The target is a DNA-binding GntR family transcriptional regulator from Kribbella.

Target sequence: MVRRRVMLIDDQAVELTDSYYPSKIASGTGLATAKKIRGGAVTLLAELGYEAGSVQEEISARPPTTDESAALDLADGEWVLILSRLIRTTAGEPLEMSIMTMTANGRRLRYQVSS

Starting nanobody, numbered sequentially along the chain: QVQLQESGGGLVQAGGSLRLSCAASGNISIIQATGWYRQAPGKERELVASIGNDGNTLYADSVKGRFTISRDNAKNTVYLQMNSLKPEDTAVYYCAASLYDFDTTEPVSAKHFKYWGQGTQVTVSS

A model of the two together, with the target as the first chain:
């Protein structure tokens, strides 16, 4: 199952998010029925016994596809930033894969790392 | 691709109620959000309400507390319950569908909706 979302800032699209769920999880839960879920999909899955155990993120950049350029209203020559997030259960099974495609102009991704 | 068919419009006295229906057909699995827009003569099309696949809703300030958007997934139909109607609500009401759900609390402009119905007239007499 895929859920597709767009973030708007001042009515301008700045991020597309595609979220993928394993079919066994999606067909047996409320995710497919599109009911409003307090706390989002992760909270619903936790209430159904699928608890998140780890998160892996990857960041890349590339030229946009035609569809991304249209959806994000990108100018010629603009690139996109891609953030991929894989969430696994405490047992290590895939729970959610998200791909966030972002306008690069004016976008900052900031991480603070502590040891 | 996706076809949208509105129904339920008509003439009603001020203070009355109507329920609009938007039945979706075709490749409906690609729809992530459905909304109602309205256009009065001489004015631009404005958002009335929208509902995403996760159930999140947005309403124009002018209709909050009077209108309710809902979905029946079994019938692939989105409804707009319009209560306490005012003459200012007179417009052509359009159903629209988007390939993306919206992460915002602000009204979304019509440019973000790809598929549109042909419209149904709502007339509220005083």
């Amino acid at each position: 199952m895929v859920r597709r979302r767009v973030m708007l800032i001042d009515d301008q699209a700045v991020e597309l998010t595609d979220s993928y769920y394993p079919s066994k999880i999606a067909s047996g839960t409320g995710l497919a029925t599109a009911k409003k879920i307090r706390g989002g999909a992760v909270t619903l899955l936790a209430e159904l016994g699928y608890e998140a155990g780890s998160v892996q993120e990857e960041i890349s950049a590339r030229p946009p596809t035609t569809d991304e350029s249209a959806a994000l209203d990108l100018a010629d020559g603009e690139w996109v930033l891609i953030l991929s997030r894989l969430i696994r259960t405490t047992a290590g099974e895939p729970l959610e894969m998200s791909i966030m495609t972002m306008t690069a102009n004016g976008r900052r991704l900031r991480y603070q790392v502590s040891s | 691709q996706v076809q949208l068919q509105e129904s339920g419009g008509g003439l009603v006295q001020a203070g009355g109620s109507l329920r609009l229906s938007c039945a979706a057909s075709g490749n409906i699995s690609i729809i992530q959000a459905t909304g109602w827009y309205r256009q009065a003569p001489g004015k631009e099309r404005e958002l009335v309400a929208s509902i995403g696949n996760d159930g999140n809703t947005l309403y124009a300030d002018s209709v909050k507390g009077r209108f309710t958007i809902s979905r029946d997934n079994a019938k692939n139909t989105v409804y707009l319950q319009m209560n306490s109607l005012k003459p200012e609500d007179t417009a052509v009401y359009y159903c629209a569908a988007s390939l993306y759900d919206f992460d915002t609390t602000e009204p979304v402009s019509a440019k973000h909706f790809k598929y549109w119905g042909q419209g149904t007239q709502v007339t509220v007499s005083s």

All structures and binding outcomes below are computed predictions, not measurements.

The first variant combined Y100R and D101E in the binder's CDR3. Y100 had packed against target R4, R5, V6 and L16, while D101 formed backbone hydrogen bonds with target R4 and V6. The variant was predicted to be a stronger binder than the starting design and became the baseline, the design to beat. Those contacts survived, although binder F102 lost its packing on target L8. R100 added a salt bridge to target D18 and hydrogen bonds to the backbone of R5 and T17, and E101 reached target R3. Longer side chains meeting opposite charges probably helped, though their contributions could not be separated here.

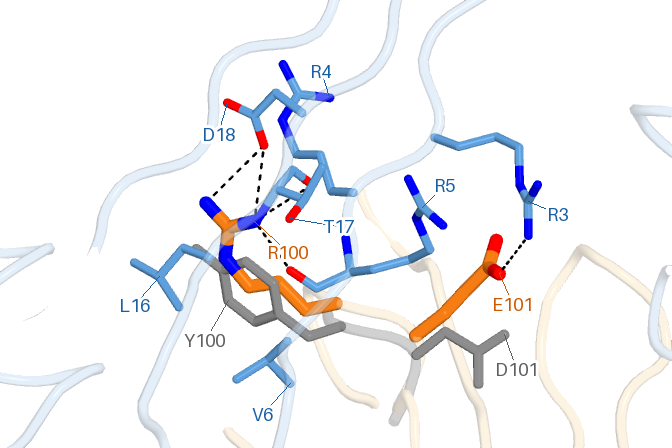
Y100R and D101E beside target R3 to V6 and L16 to D18, with old side chains in gray, new ones in orange and target residues in blue. These views use one predicted model apiece and draw its polar contacts as dashes; the text goes by what most predictions agree on, which may be fewer bonds.

Q32Y changed a CDR1 glutamine that packed on target R4 and hydrogen bonded to its backbone. Predicted binding against the baseline was stronger, and Y32 was carried forward. The tyrosine gave up the hydrogen bond but lay against both R3 and R4. An aromatic ring offers a broad face to long arginine side chains, which may explain the gain.

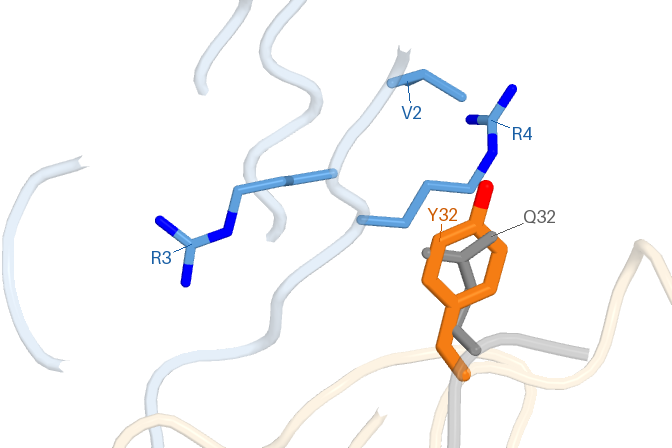
Q32Y with target V2, R3 and R4.

L99E replaced a CDR3 leucine that only grazed target R4. Set against the baseline, this variant was indistinguishable in predicted binding, so L99 stayed. The glutamate also just brushed R4, and binder Y32 gained a hydrogen bond to the backbone of target V2. An opposite charge nearby apparently offered little without a salt bridge.

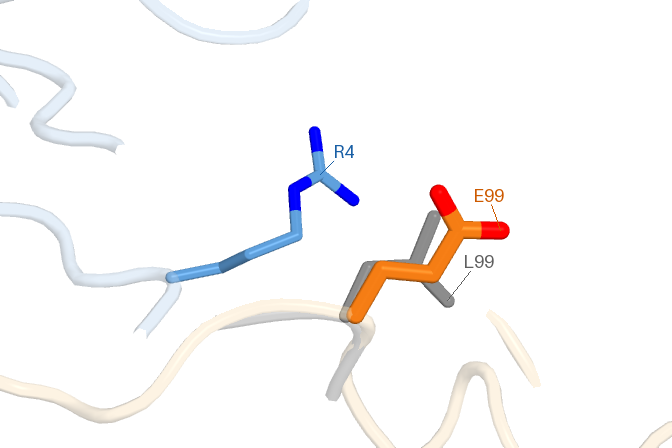
L99E with target R4.

F102T and D103S were made together in CDR3, where F102 packed on target V6 and D103 shared backbone hydrogen bonding with it. According to the prediction, the variant bound far worse than the baseline and was dropped. The new residues kept those contacts and added others with target M7, L8 and K36, and binder K114 paired with target D67. However, binder Y32 lost its packing on R3 and R4, and binder D54 lost a salt bridge to R3. The local gains may have come at the cost of the fit around these arginines.

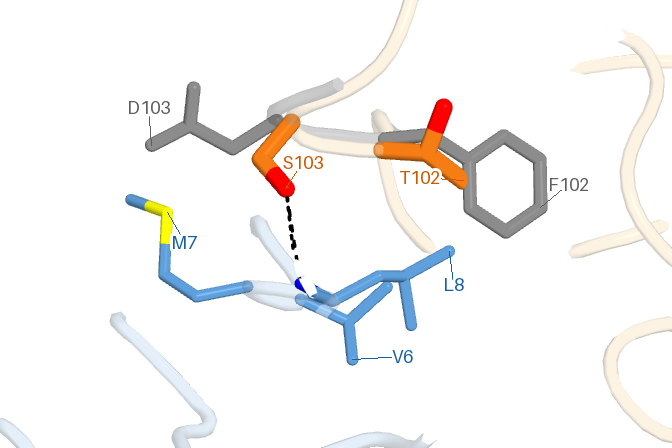
F102T and D103S with target V6, M7 and L8.

E101P replaced the glutamate that paired with target R3, packed on R5 and hydrogen bonded to the backbone of R4 and V6. This variant was predicted to be a far weaker binder than the baseline and was discarded. It could not be placed reliably on the target. Proline lacks a backbone NH and restricts the chain's shape, so it probably disrupted the pairing with the target's strand, besides removing the charge.

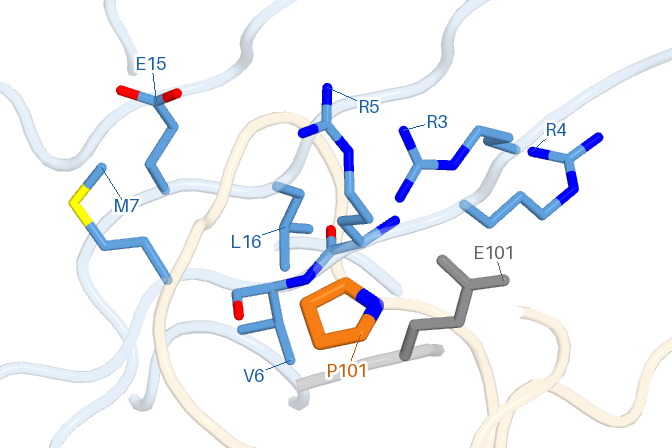
E101P laid onto the earlier design's pose, with target R3 to M7, E15 and L16.

Y32F came with S109I in CDR3. Y32 had rested on target R3 and R4, and S109 had hydrogen bonded to target D11 through both backbone and side chain. Predicted binding was far weaker than the baseline's, and neither substitution was kept. No dependable model of the complex emerged. Each substitution removed a hydroxyl, and that of S109 had a clear partner in D11, but the pair could not show which loss mattered.

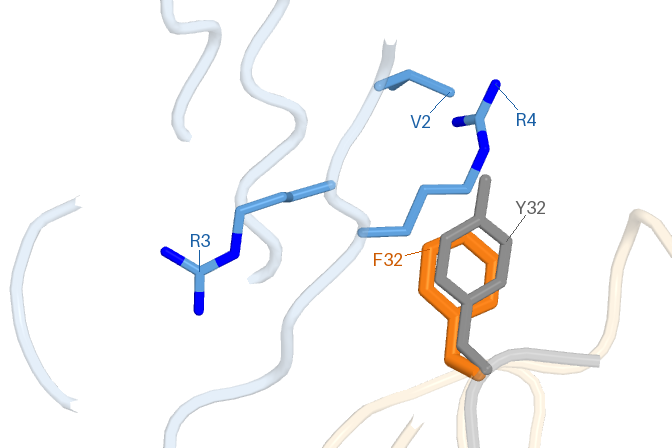
Y32F laid onto the earlier design's pose, with target V2, R3 and R4.

Y32E was paired with H112I. The tyrosine covered target R3 and R4, while H112 in CDR3 packed on target L8 and D11 and hydrogen bonded to the side chain and backbone of D11. Compared with the baseline, modelled binding was far inferior, and the variant was set aside. Its position on the target was uncertain. Glutamate lacks tyrosine's flat ring and isoleucine cannot make histidine's side-chain hydrogen bonds, so either could have been responsible.

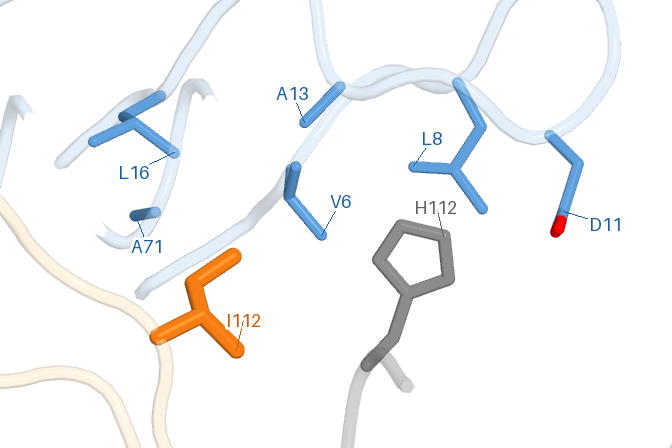
H112I laid onto the earlier design's pose, with target V6, L8, D11, A13, L16 and A71.

The next variant carried R100Q and S109E. R100 sat near the like charge of target R4, but packed along R4 to V6 and L16, bonded to the R5 backbone and paired with D18. S109 bonded to target D11. The prediction had this variant binding far worse than the baseline, which was retained. No trustworthy binding arrangement was found. Glutamine cannot form a salt bridge, and glutamate would bring a negative charge toward D11, both plausible penalties.

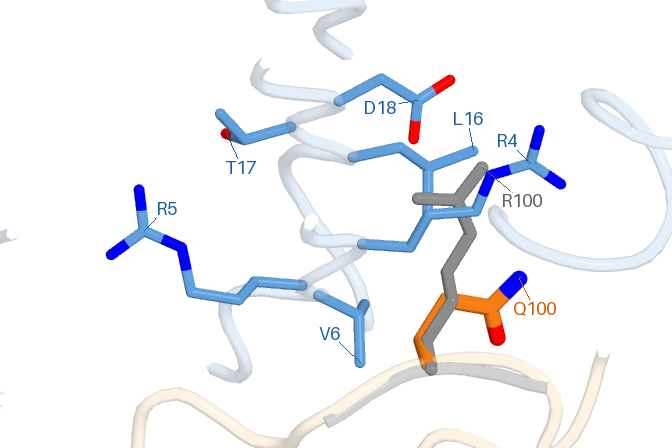
R100Q with target R4, R5, V6, L16, T17 and D18.

E106G removed a CDR3 side chain that had no lasting contact with the target. The variant was predicted to be a stronger binder than the baseline and replaced it. G106 made no steady contact either, but binder D103 and T104 both gained hydrogen bonds to the backbone of target L8. Glycine permits backbone shapes that other residues disfavor, and it may have let the loop follow the target's strand farther.

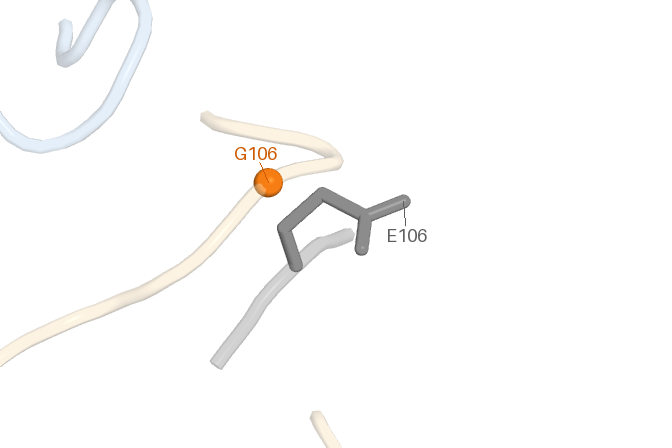
E106G, with no target residue close enough to be drawn.

D103V altered a residue that packed on target M7 and shared backbone hydrogen bonds with V6 and L8. Against the baseline, predicted binding was equivalent, and D103 remained. Valine kept the backbone bonds and packed on R5 instead of M7, while binder R100 came close to the like charge of target R4. This position seemed to work mainly through its backbone, which a strand-favoring valine could supply without any charge.

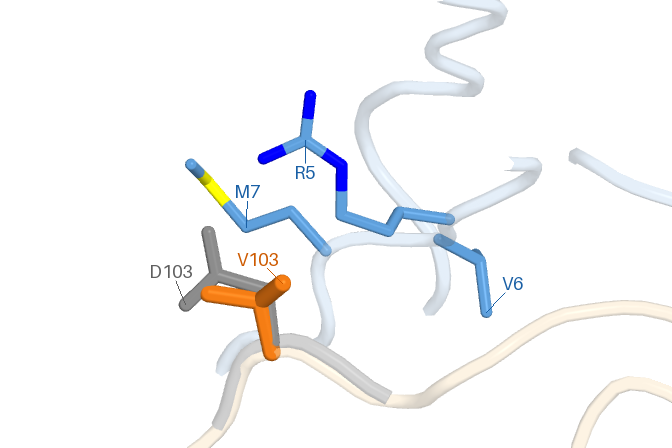
D103V with target R5, V6 and M7.

Y32Q restored the original glutamine, together with E101L. Y32 had by then spread across target V2, R3 and R4, and E101 held its salt bridge to R3 alongside its backbone bonds. Set against the baseline, the variant was inferior in predicted binding and was not adopted. Q32 only skimmed R4. L101 preserved the backbone bonds and packing on R5, but both its salt bridge and that of binder D54 to R3 were gone. A looser hold on R3 was a likely cause, consistent with the earlier benefit of Y32 alone.

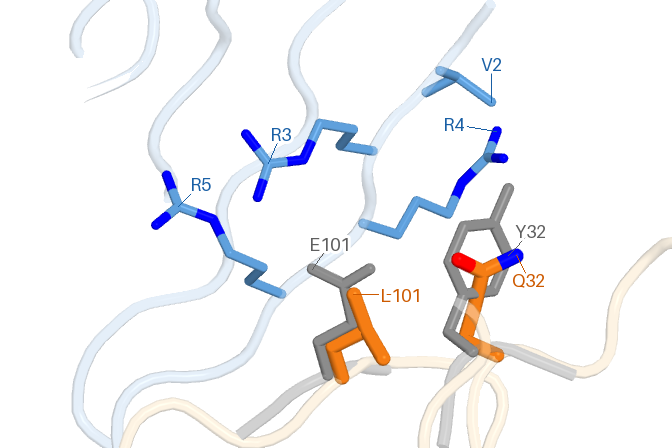
Y32Q and E101L with target V2 to R5.

D103S was then combined with H112T. D103 ran along target V6 to L8, and H112 packed on target L8 and D11 while hydrogen bonding to D11. According to the prediction, the variant bound far worse than the baseline, so both residues stayed as they were. The complex could not be modelled with confidence. Threonine may be too short to stand in for histidine, but D103S had appeared in another unfavorable pair and could not be cleared.

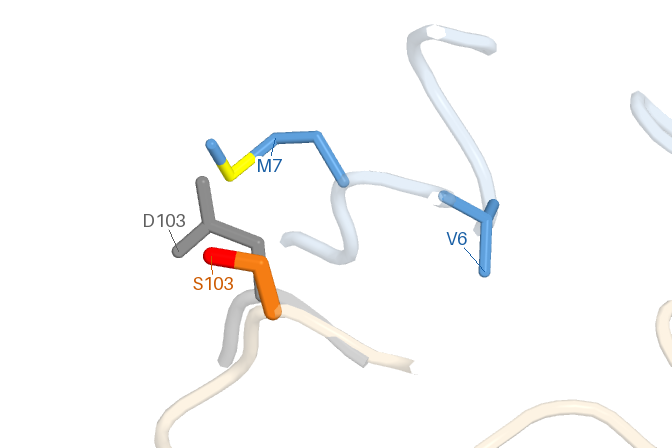
D103S with target V6 and M7.

S109D and K111R changed the CDR3 segment facing target D11. S109 hydrogen bonded to that aspartate, whereas K111 only lightly touched it and target Q12. This variant was expected to be a far weaker binder than the baseline and was rejected. It yielded no reliable placement. K111R conserved charge, so repulsion between D109 and D11 was the more obvious suspect, although position 109 was never changed alone.

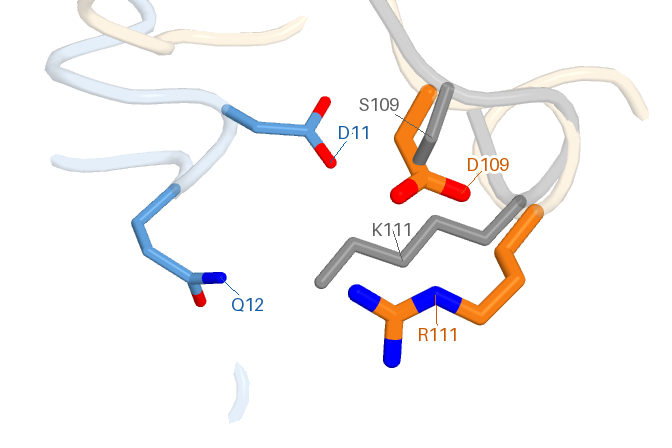
S109D and K111R laid onto the earlier design's pose, with target D11 and Q12.

R100M replaced the arginine that lay along target R4, R5, V6 and L16, bonded to the R5 backbone and paired with D18. Predicted binding was weaker than the baseline's, and R100 was kept. Methionine retained the packing but lost both the hydrogen bond and the salt bridge. This single substitution suggested that arginine's charged tip contributed something that a long nonpolar side chain could not.

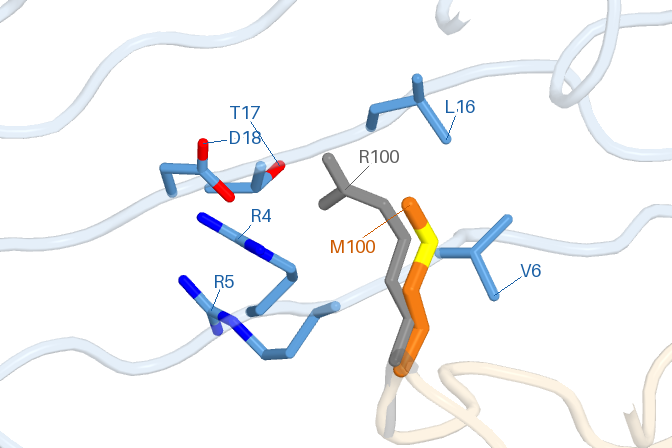
R100M with target R4, R5, V6, L16, T17 and D18.

F102Y added a hydroxyl to the ring that packed on target V6 and L8. Compared with the baseline, modelled binding was far inferior, and F102 stayed. Tyrosine touched the same residues, binder D54 gained backbone hydrogen bonding with target K36, and binder R100 approached the like charge of target R4. These contacts did not explain so large a drop, though a hydroxyl may be poorly accommodated against this nonpolar patch.

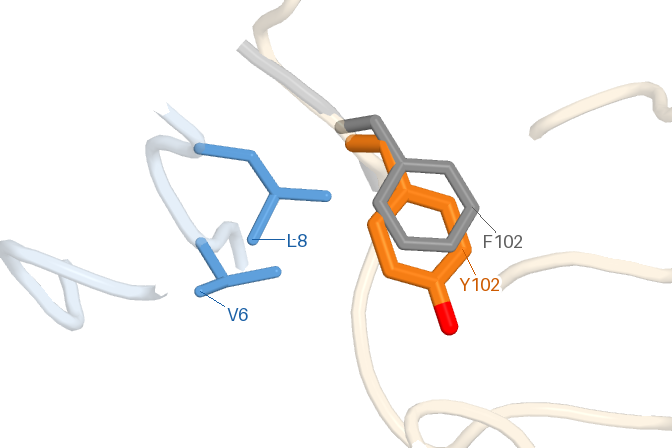
F102Y with target V6 and L8.

The best design overall carried Q32Y, Y100R, D101E and E106G. It was predicted to bind far better than the starting nanobody, with a confidently modelled interface.

Final sequence: QVQLQESGGGLVQAGGSLRLSCAASGNISIIYATGWYRQAPGKERELVASIGNDGNTLYADSVKGRFTISRDNAKNTVYLQMNSLKPEDTAVYYCAASLREFDTTGPVSAKHFKYWGQGTQVTVSS

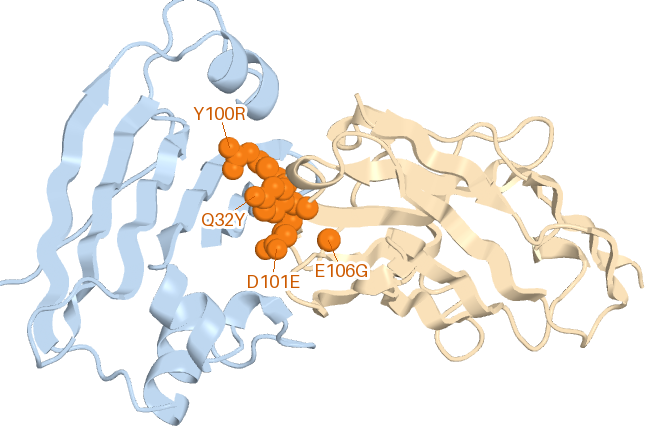
The whole final complex, with the target in pale blue, the binder in pale orange and side chains that differ from the start as orange spheres.

For this target, the predictions favor a CDR3 that pairs its backbone with the strand from target R4 to L8 through binder positions 101 and 103. Around that pairing, they favor tyrosine at binder position 32 over target V2 to R4, acidic residues at 54 and 101 facing target R3, and arginine at 100 to pack along the strand and reach target D18. Phenylalanine at 102 suits target V6 and L8, with binder T104 and V108 also resting on L8. Glycine is favored at 106, apparently for loop shape. Binder S109 and H112 supply hydrogen bonds to target D11 and appear worth keeping, although they were only replaced in paired substitutions.

The predictions tolerate glutamate at binder position 99 and valine at 103, without gain. They disfavor proline at 101, tyrosine at 102 and loss of the charged tip at 100. With less certainty, they also argue against serine at 103 and against acidic or purely nonpolar replacements for the residues bonding to target D11.